Designing a nanobody against a Desulfovibrio B3/B4 tRNA-binding domain-containing protein

Target, the B3/B4 tRNA-binding domain-containing protein from Desulfovibrio: MSVPSFTRPIIRPDADILARVPGLCLGCLVHEVEVEPSRPDCQAYLDDELAPRLVARMEGEPLSQWPNLGPSRASCKACGKDPGRYRISSEALYRRLKQGKGLYAINSVVDANNIASLETGFSLGSYTLANLRGDITFRRGLPGETYEGIGKGGLNLENLPLLADALGPFGSPVSDSTRALVDDQTRICLTVIYGFDGAAPVEEALRTSAAAFARFCRCRPLCDPWCVQG

Starting nanobody, numbered sequentially along the chain: EVQLVESGGGVVQPGGSLRLSCAASGFTFSNSNMYWYRQAAGIERELIATILPRGKTYYVDSVKGRFTISRDNSENTMYLQMNSLRAEDTGLYYCARSDRYDPFYEYWGQGTLVTVSS

Backbone model:
């Protein structure tokens, strides 16, 4: 037993989100991390290999047809959130690459999260576990709920599928709260893959994501990856 | 305070060349994505060239092979070498960078005018 002392955070979808998104599957990873400045090898991989491949694919196939983007957009719409006005983060990354603007390098962990999101098509959020309180619920945002999103100012959370702890909402497939962001003080990182179309594509995305973290971060898994469905 | 100051614009004949400069301050230039935009009269600004911290470049098709973006990190300066200029290249040229935390917010210079006319 390599990591016997770590207790997984409890993440539970509520009945409302399960009724609206029967294919819900949240892929979860937990790593102990040593957050570094953005790494040259990760930047080189993105610039020289991953981005050119993705741009070429986008020229031949509209993003709306990509298998992991369509279900996410449809599920946000089924929850009552317009996916055209509230763009999921993986789509935002792809569109920035297509525009020729590159991605802004943030730190080793966030950069690896973005590599995994681009490789898999899923929106991923990475969170500082020490900033979370109590059990985590996956639910729709309530009327009047907001938080300050990373890079977006106040975000209207009504009807948005989101993660909330005892302190309230902290993350979503659109943008994450600044409360739980990963920075140089982060030691344990929870990563969530927001899946909306069954477990099989998320199980594959978990393997791809774990490989991205292992390749580009000083980190070690604290437990086996797992899925949350129902 | 982020400051971006363009220079090097002027009047040239078709087929001529100009070199634009962008002096940058108020941020860590060496790790920033930097951009050239242009704006012709009556048209929205368009991205024409990108240079990443590692030197990877991107160009729109209309300038590929004619324009070269480069950077000098020791001088906090970005350049745009414009060759084989055409009348449709006339416009204001802006250097820009993205905000670190909001990639849709960009910092802009005042622009330098390039006029290509016979």
């Amino acid at each position: 037993m390599s990591v016997p002392s770590f207790t997984r955070p409890i993440i539970r979808p509520d009945a409302d989100i399960l009724a609206r998104v029967p294919g819900l599957c949240l892929g979860c990873l937990v790593h102990e991390v040593e957050v570094e400045p953005s790494r040259p090898d990760c930047q080189a991989y993105l610039d020289d290999e991953l981005a050119p491949r993705l741009v070429a694919r986008m020229e031949g196939e509209p993003l709306s047809q990509w298998p992991n983007l369509g279900p996410s957009r449809a599920s946000c719409k089924a929850c009552g959130k317009d996916p055209g006005r509230y763009r999921i983060s993986s789509e935002a990354l792809y569109r920035r690459l297509k525009q020729g603007k590159g991605l802004y390098a943030i730190n080793s962990v966030v950069d690896a999260n973005n590599i995994a999101s681009l490789e898999t098509g899923f929106s991923l959020g990475s969170y500082t576990l020490a900033n979370l309180r109590g059990d985590i619920t996956f639910r729709r945002g309530l009327p009047g709920e907001t938080y300050e999103g990373i890079g977006k100012g106040g975000l209207n959370l009504e009807n948005l599928p989101l993660l909330a702890d005892a302190l309230g909402p902290f993350g979503s497939p659109v943008s994450d709260s600044t409360r739980a962001l990963v920075d140089d003080q982060t030691r344990i990182c929870l990563t969530v893959i927001y899946g909306f179309d069954g477990a099989a594509p998320v199980e594959e995305a978990l393997r791809t994501s774990a490989a991205a973290f292992a390749r580009f971060c000083r980190c070690r898994p604290l437990c086996d990856p797992w899925c949350v469905q129902g | 305070e982020v400051q971006l100051v363009e220079s090097g614009g002027g009047v040239v004949q078709p087929g001529g060349s100009l070199r634009l400069s962008c002096a940058a301050s108020g941020f860590t230039f060496s790790n920033s994505n930097m951009y050239w935009y242009r704006q012709a009269a009556g048209i929205e600004r368009e991205l024409i060239a990108t240079i990443l911290p590692r030197g990877k470049t991107y160009y729109v098709d209309s300038v590929k092979g004619r324009f070269t973006i480069s950077r000098d990190n020791s001088e906090n300066t970005m350049y745009l070498q414009m060759n084989s200029l055409r009348a449709e290249d006339t416009g204001l040229y802006y250097c820009a960078r993205s905000d670190r935390y909001d990639p849709f917010y960009e910092y802009w210079g005042q622009g330098t005018l390039v006029t290509v006319s016979s």

All structures and binding outcomes here are computed predictions, not measurements.

1. Leu52→Tyr + Lys56→Arg, in the binder's CDR2, gives lower predicted affinity than the starting design, which remains the running best. Neither design settles into a reliable position on the target, so contacts cannot explain the difference.

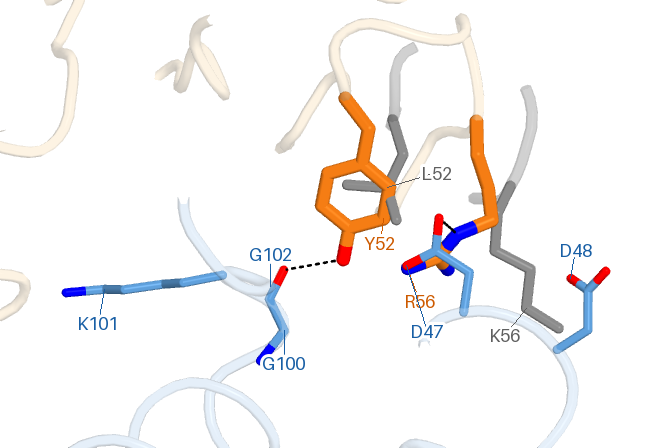
Leu52→Tyr + Lys56→Arg with target Asp47, Asp48 and Lys101, showing old side chains in gray, new ones in orange and target residues in blue. These views use one predicted model apiece and draw its polar contacts as dashes; a bond that most other predictions lack is treated as absent in the text.

2. With Asp99→Ile in CDR3, predicted affinity is lower than for the start. A hydrophobic side chain replaces a charged one, but the binding geometry is too uncertain to interpret.

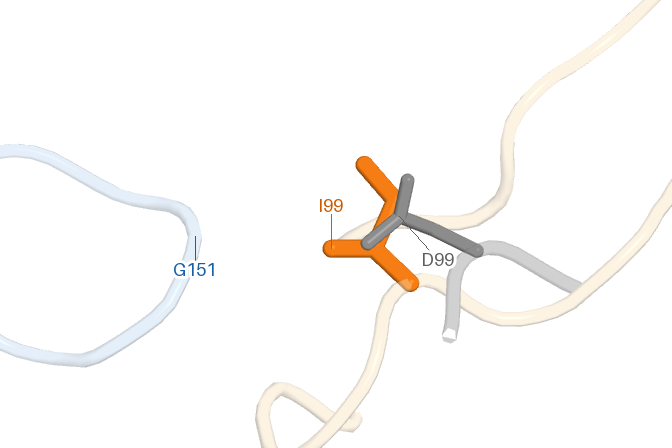
Asp99→Ile with target Gly151.

3. Arg54→Asn in CDR2 lowers predicted affinity. The replacement gives up length and positive charge, though neither model is dependable enough to identify a lost partner.

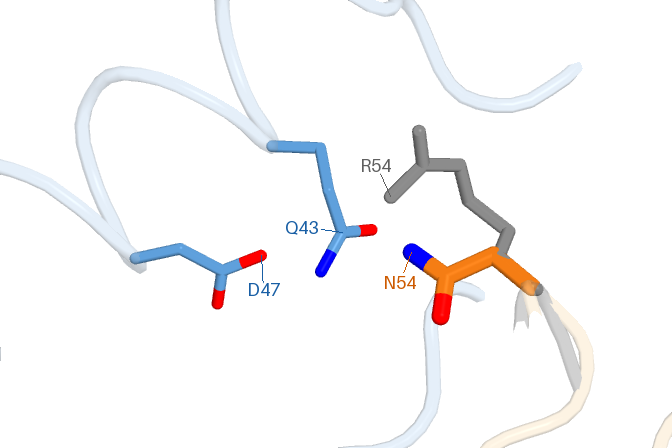
Arg54→Asn with target Gln43 and Asp47, the old binder superimposed on the new pose.

4. The candidate carrying Arg100→Trp in CDR3 has lower predicted affinity than the start. Where the new aromatic ring would sit on the target is unclear.

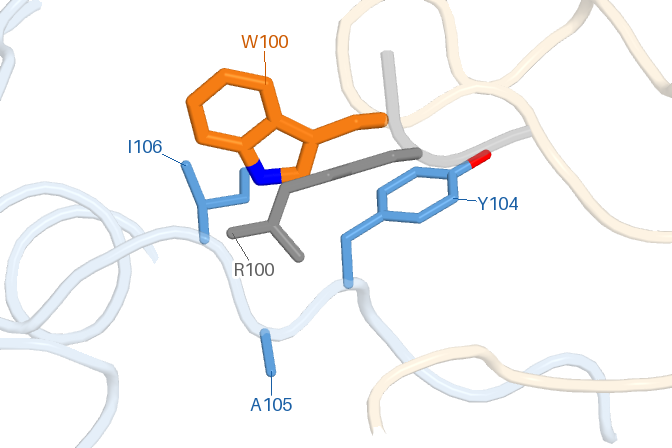
Arg100→Trp with target Tyr104, Ala105 and Ile106.

5. Ser98→Pro in CDR3 makes predicted affinity far higher, and this candidate becomes the running best. The binder now has a well-defined placement, with Pro98 against target Tyr104. Proline restricts the backbone and offers a nonpolar ring to the aromatic side chain, so it may both shape the loop and help seat it.

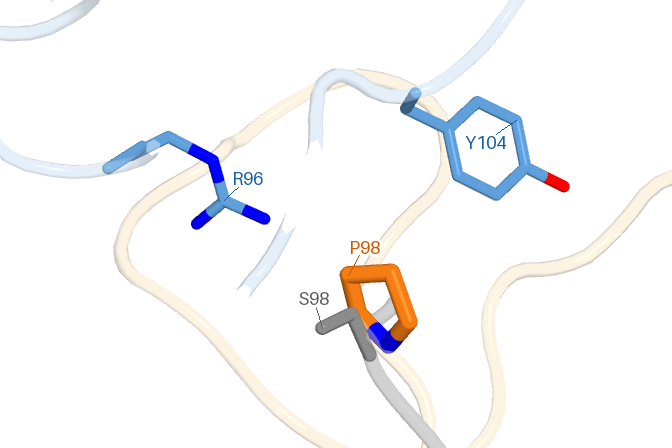
Ser98→Pro with target Arg96 and Tyr104.

6. After Lys56→Trp in CDR2, predicted affinity is far lower than for the running best. Lys56 lies against target Asp47 and hydrogen-bonds to its backbone, whereas tryptophan only grazes that residue. A flexible, positive side chain probably suits this acidic patch better. A new hydrogen bond from binder Tyr105 to target Lys152 does not compensate.

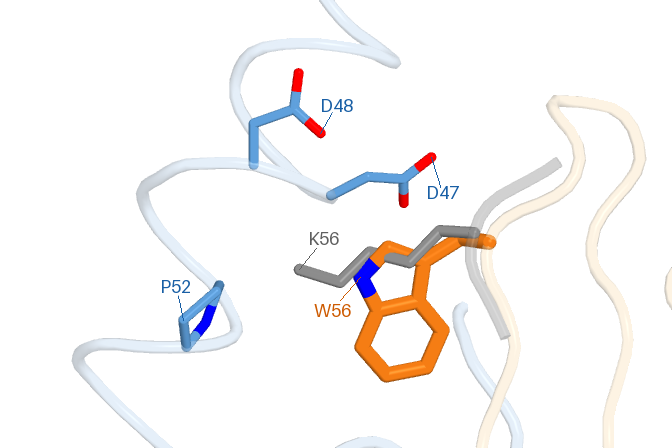
Lys56→Trp with target Asp47, Asp48 and Pro52.

7. Pro53→Val + Phe104→Asp yields higher predicted affinity, and both replacements are carried forward. In CDR2, Pro53 has no consistent target contact, and valine just brushes target Gln43. In CDR3, Phe104 hardly reaches target Arg87, while aspartate forms a salt bridge with it. Charge pairing is a plausible explanation, but neither replacement is tested alone.

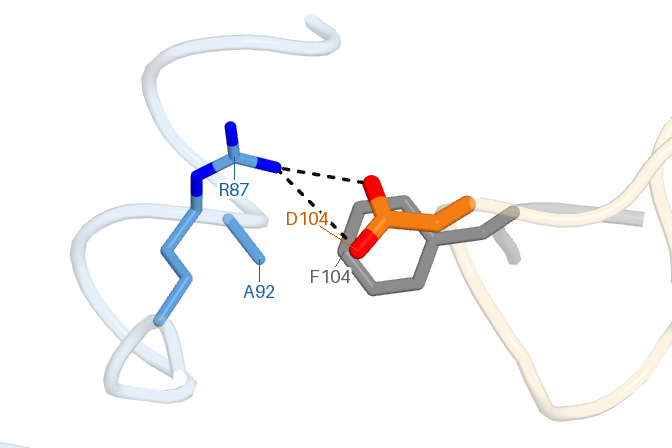
Phe104→Asp with target Arg87 and Ala92.

8. Tyr58→Asn in CDR2 raises predicted affinity and joins the running best. Both side chains rest against target Gly100, and the gains appear nearby: binder Leu47 now meets target Gln99, while binder Thr50 and Leu52 meet target Lys101. The smaller residue may let this stretch of the target settle closer.

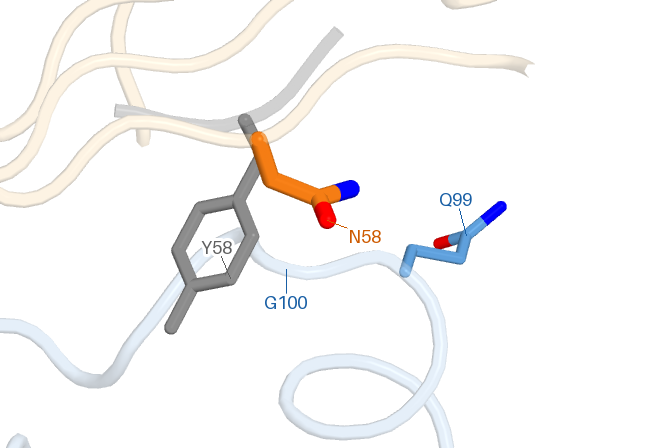
Tyr58→Asn with target Gln99 and Gly100.

9. For Ser32→Gln + Arg100→Pro, predicted affinity is lower. In CDR1, glutamine turns a marginal contact with target Tyr104 into packing and a hydrogen bond. In CDR3, proline still touches that tyrosine but loses arginine's packing against target Ile106 and the hydrogen bond to its backbone. Binder Asp102 also loses its packing against target Gly151. The losses may outweigh the gain, although the two replacements cannot be judged separately.

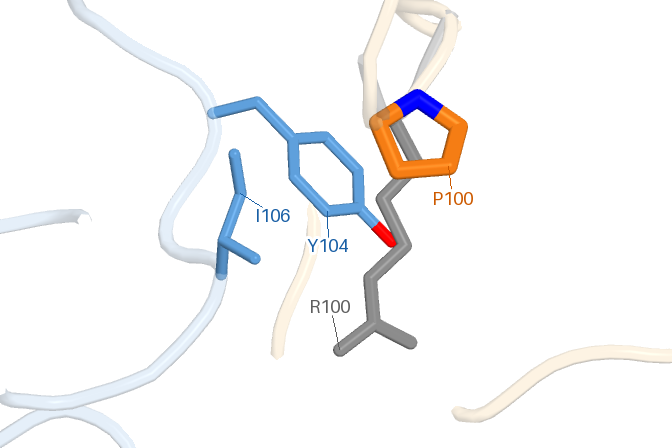
Arg100→Pro with target Tyr104 and Ile106.

10. Arg100→Asn alone lowers predicted affinity. Asparagine stays against target Ile106 but lacks arginine's hydrogen bond to that backbone and its contact with target Tyr104. Binder Tyr105 takes over from Asp102 against target Gly151. Arginine's length probably lets it pack and donate a hydrogen bond at once.

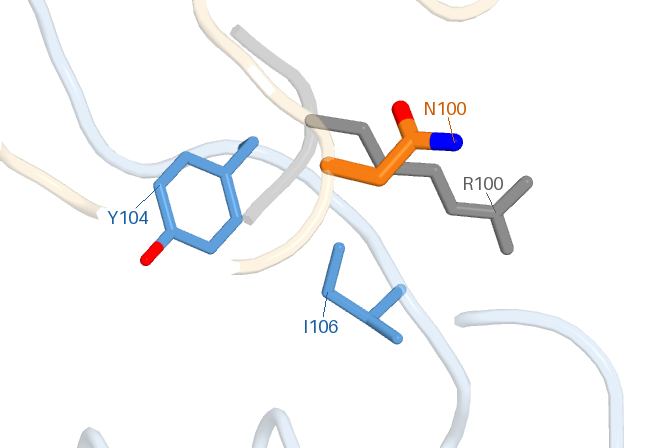
Arg100→Asn with target Tyr104 and Ile106.

11. Asn58→Asp in CDR2 leaves predicted affinity lower than that of the running best. Asparagine sits against target Gly100, whereas aspartate only skims target Gln99 and Gly100. The side chains are nearly the same size, which suggests that the neutral amide matters as well as compactness.

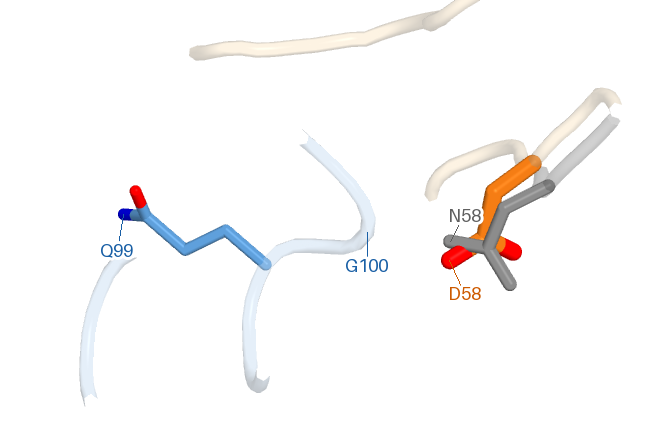
Asn58→Asp with target Gln99 and Gly100.

12. With Arg97→Lys + Pro98→Gly in CDR3, predicted affinity is much lower. Position 97 scarcely contacts target Tyr104 in either form. Glycine trades proline's packing against that tyrosine for faint contacts with it and target Arg96. Binder Thr50 and Leu52 lose their packing against target Lys101, and Leu52 also against target Gly102. A more flexible CDR3 may loosen the wider interface, though the lysine could contribute too.

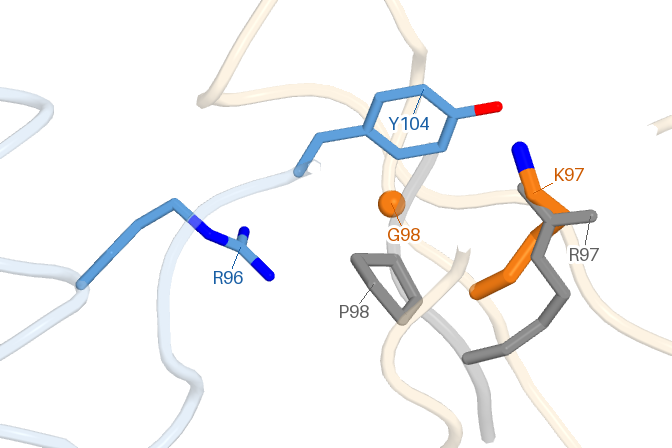
Arg97→Lys + Pro98→Gly with target Arg96 and Tyr104.

13. The candidate with Arg54→Ser + Arg100→Trp has far lower predicted affinity. Arg54 lies along Gln43 and Ala44 of a target helix and forms salt bridges with target Asp47 and Asp48; serine retains only a light touch on Asp47. Tryptophan contacts target Tyr104, Ile106 and Leu181 but drops the hydrogen bond to the Ile106 backbone. Elsewhere, binder Asn58 and Tyr105 gain contacts while Thr50 and Asp102 lose some. The missing salt bridges are a likely cost, but the paired replacements leave each one's share unknown.

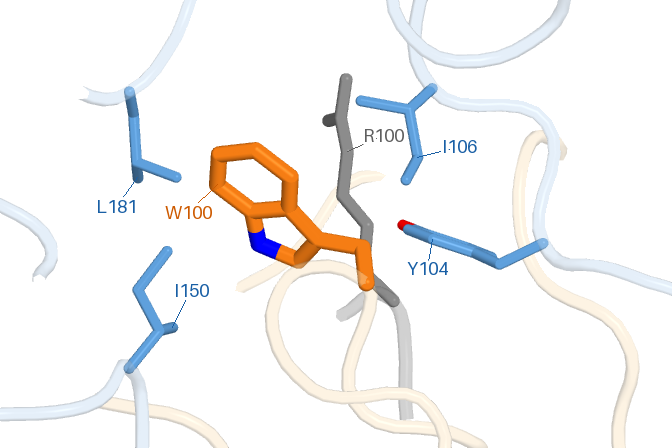
Arg100→Trp with target Tyr104, Ile106, Ile150 and Leu181.

14. Pro98→Asp in CDR3 sharply lowers predicted affinity. In place of proline's packing, aspartate hydrogen-bonds with target Tyr104 and forms a salt bridge with target Arg96, and binder Arg100 gains a hydrogen bond to the backbone of target Ala105. Yet binder Leu47 no longer rests against target Gln99, nor binder Leu52 against target Lys101 and Gly102. As in the glycine candidate, packing suffers elsewhere, suggesting that proline holds a shape for which added polar contacts cannot substitute.

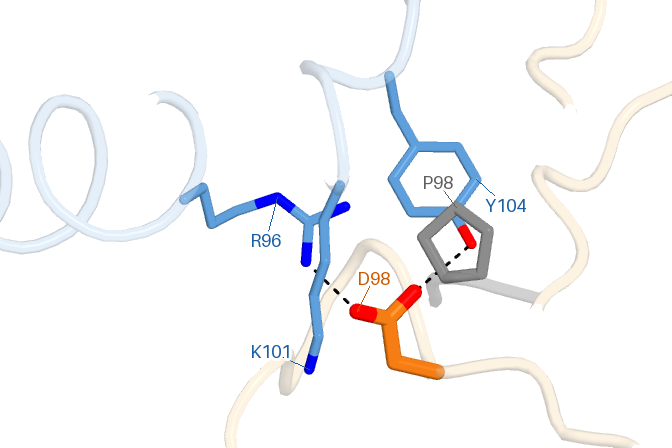
Pro98→Asp with target Arg96, Lys101 and Tyr104.

The overall best is candidate 8, which carries Pro53→Val + Tyr58→Asn + Ser98→Pro + Phe104→Asp. Its predicted affinity is far higher than the start's, and its interface is modeled with confidence.

Final sequence: EVQLVESGGGVVQPGGSLRLSCAASGFTFSNSNMYWYRQAAGIERELIATILVRGKTNYVDSVKGRFTISRDNSENTMYLQMNSLRAEDTGLYYCARPDRYDPDYEYWGQGTLVTVSS

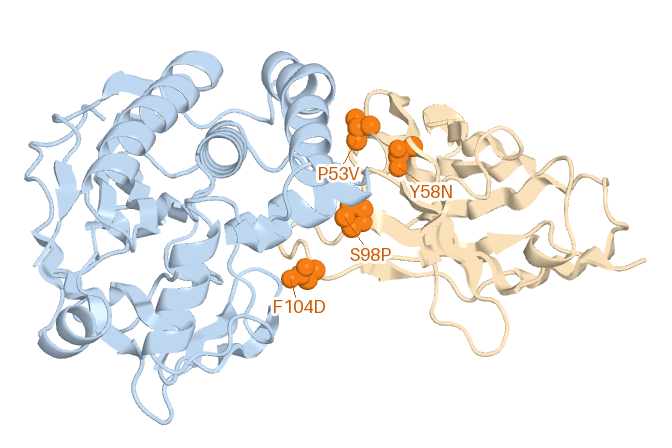
The final complex, with the target in pale blue, the binder in pale orange and side chains that differ from the start as orange spheres.

Against this target, the predictions favor a binder that fits closely around target Gln99 through Ile106. Binder Pro98 supplies a rigid ring against target Tyr104, Arg100 a long hydrogen-bond donor reaching the backbone of target Ile106, and Asn58 a compact, neutral side chain beside target Gly100. Around target Lys101, binder Asn33, Tyr35 and Tyr37 provide hydrogen bonds, while Leu47, Thr50 and Leu52 provide packing.

The predictions also favor complementary charge on either side. Binder Arg54 and Lys56 offer long, positive side chains to the acidic helix. Binder Asp104 pairs with target Arg87 and Lys152, and binder Glu106 with target Arg96 and Lys101, although neither acid is tested in isolation.

The models argue against giving up proline at binder position 98 or arginine at 54 or 100, against tryptophan at 56, and against a bulky ring or negative charge at 58. They also disfavor new polar contacts that come at the expense of the surrounding packing.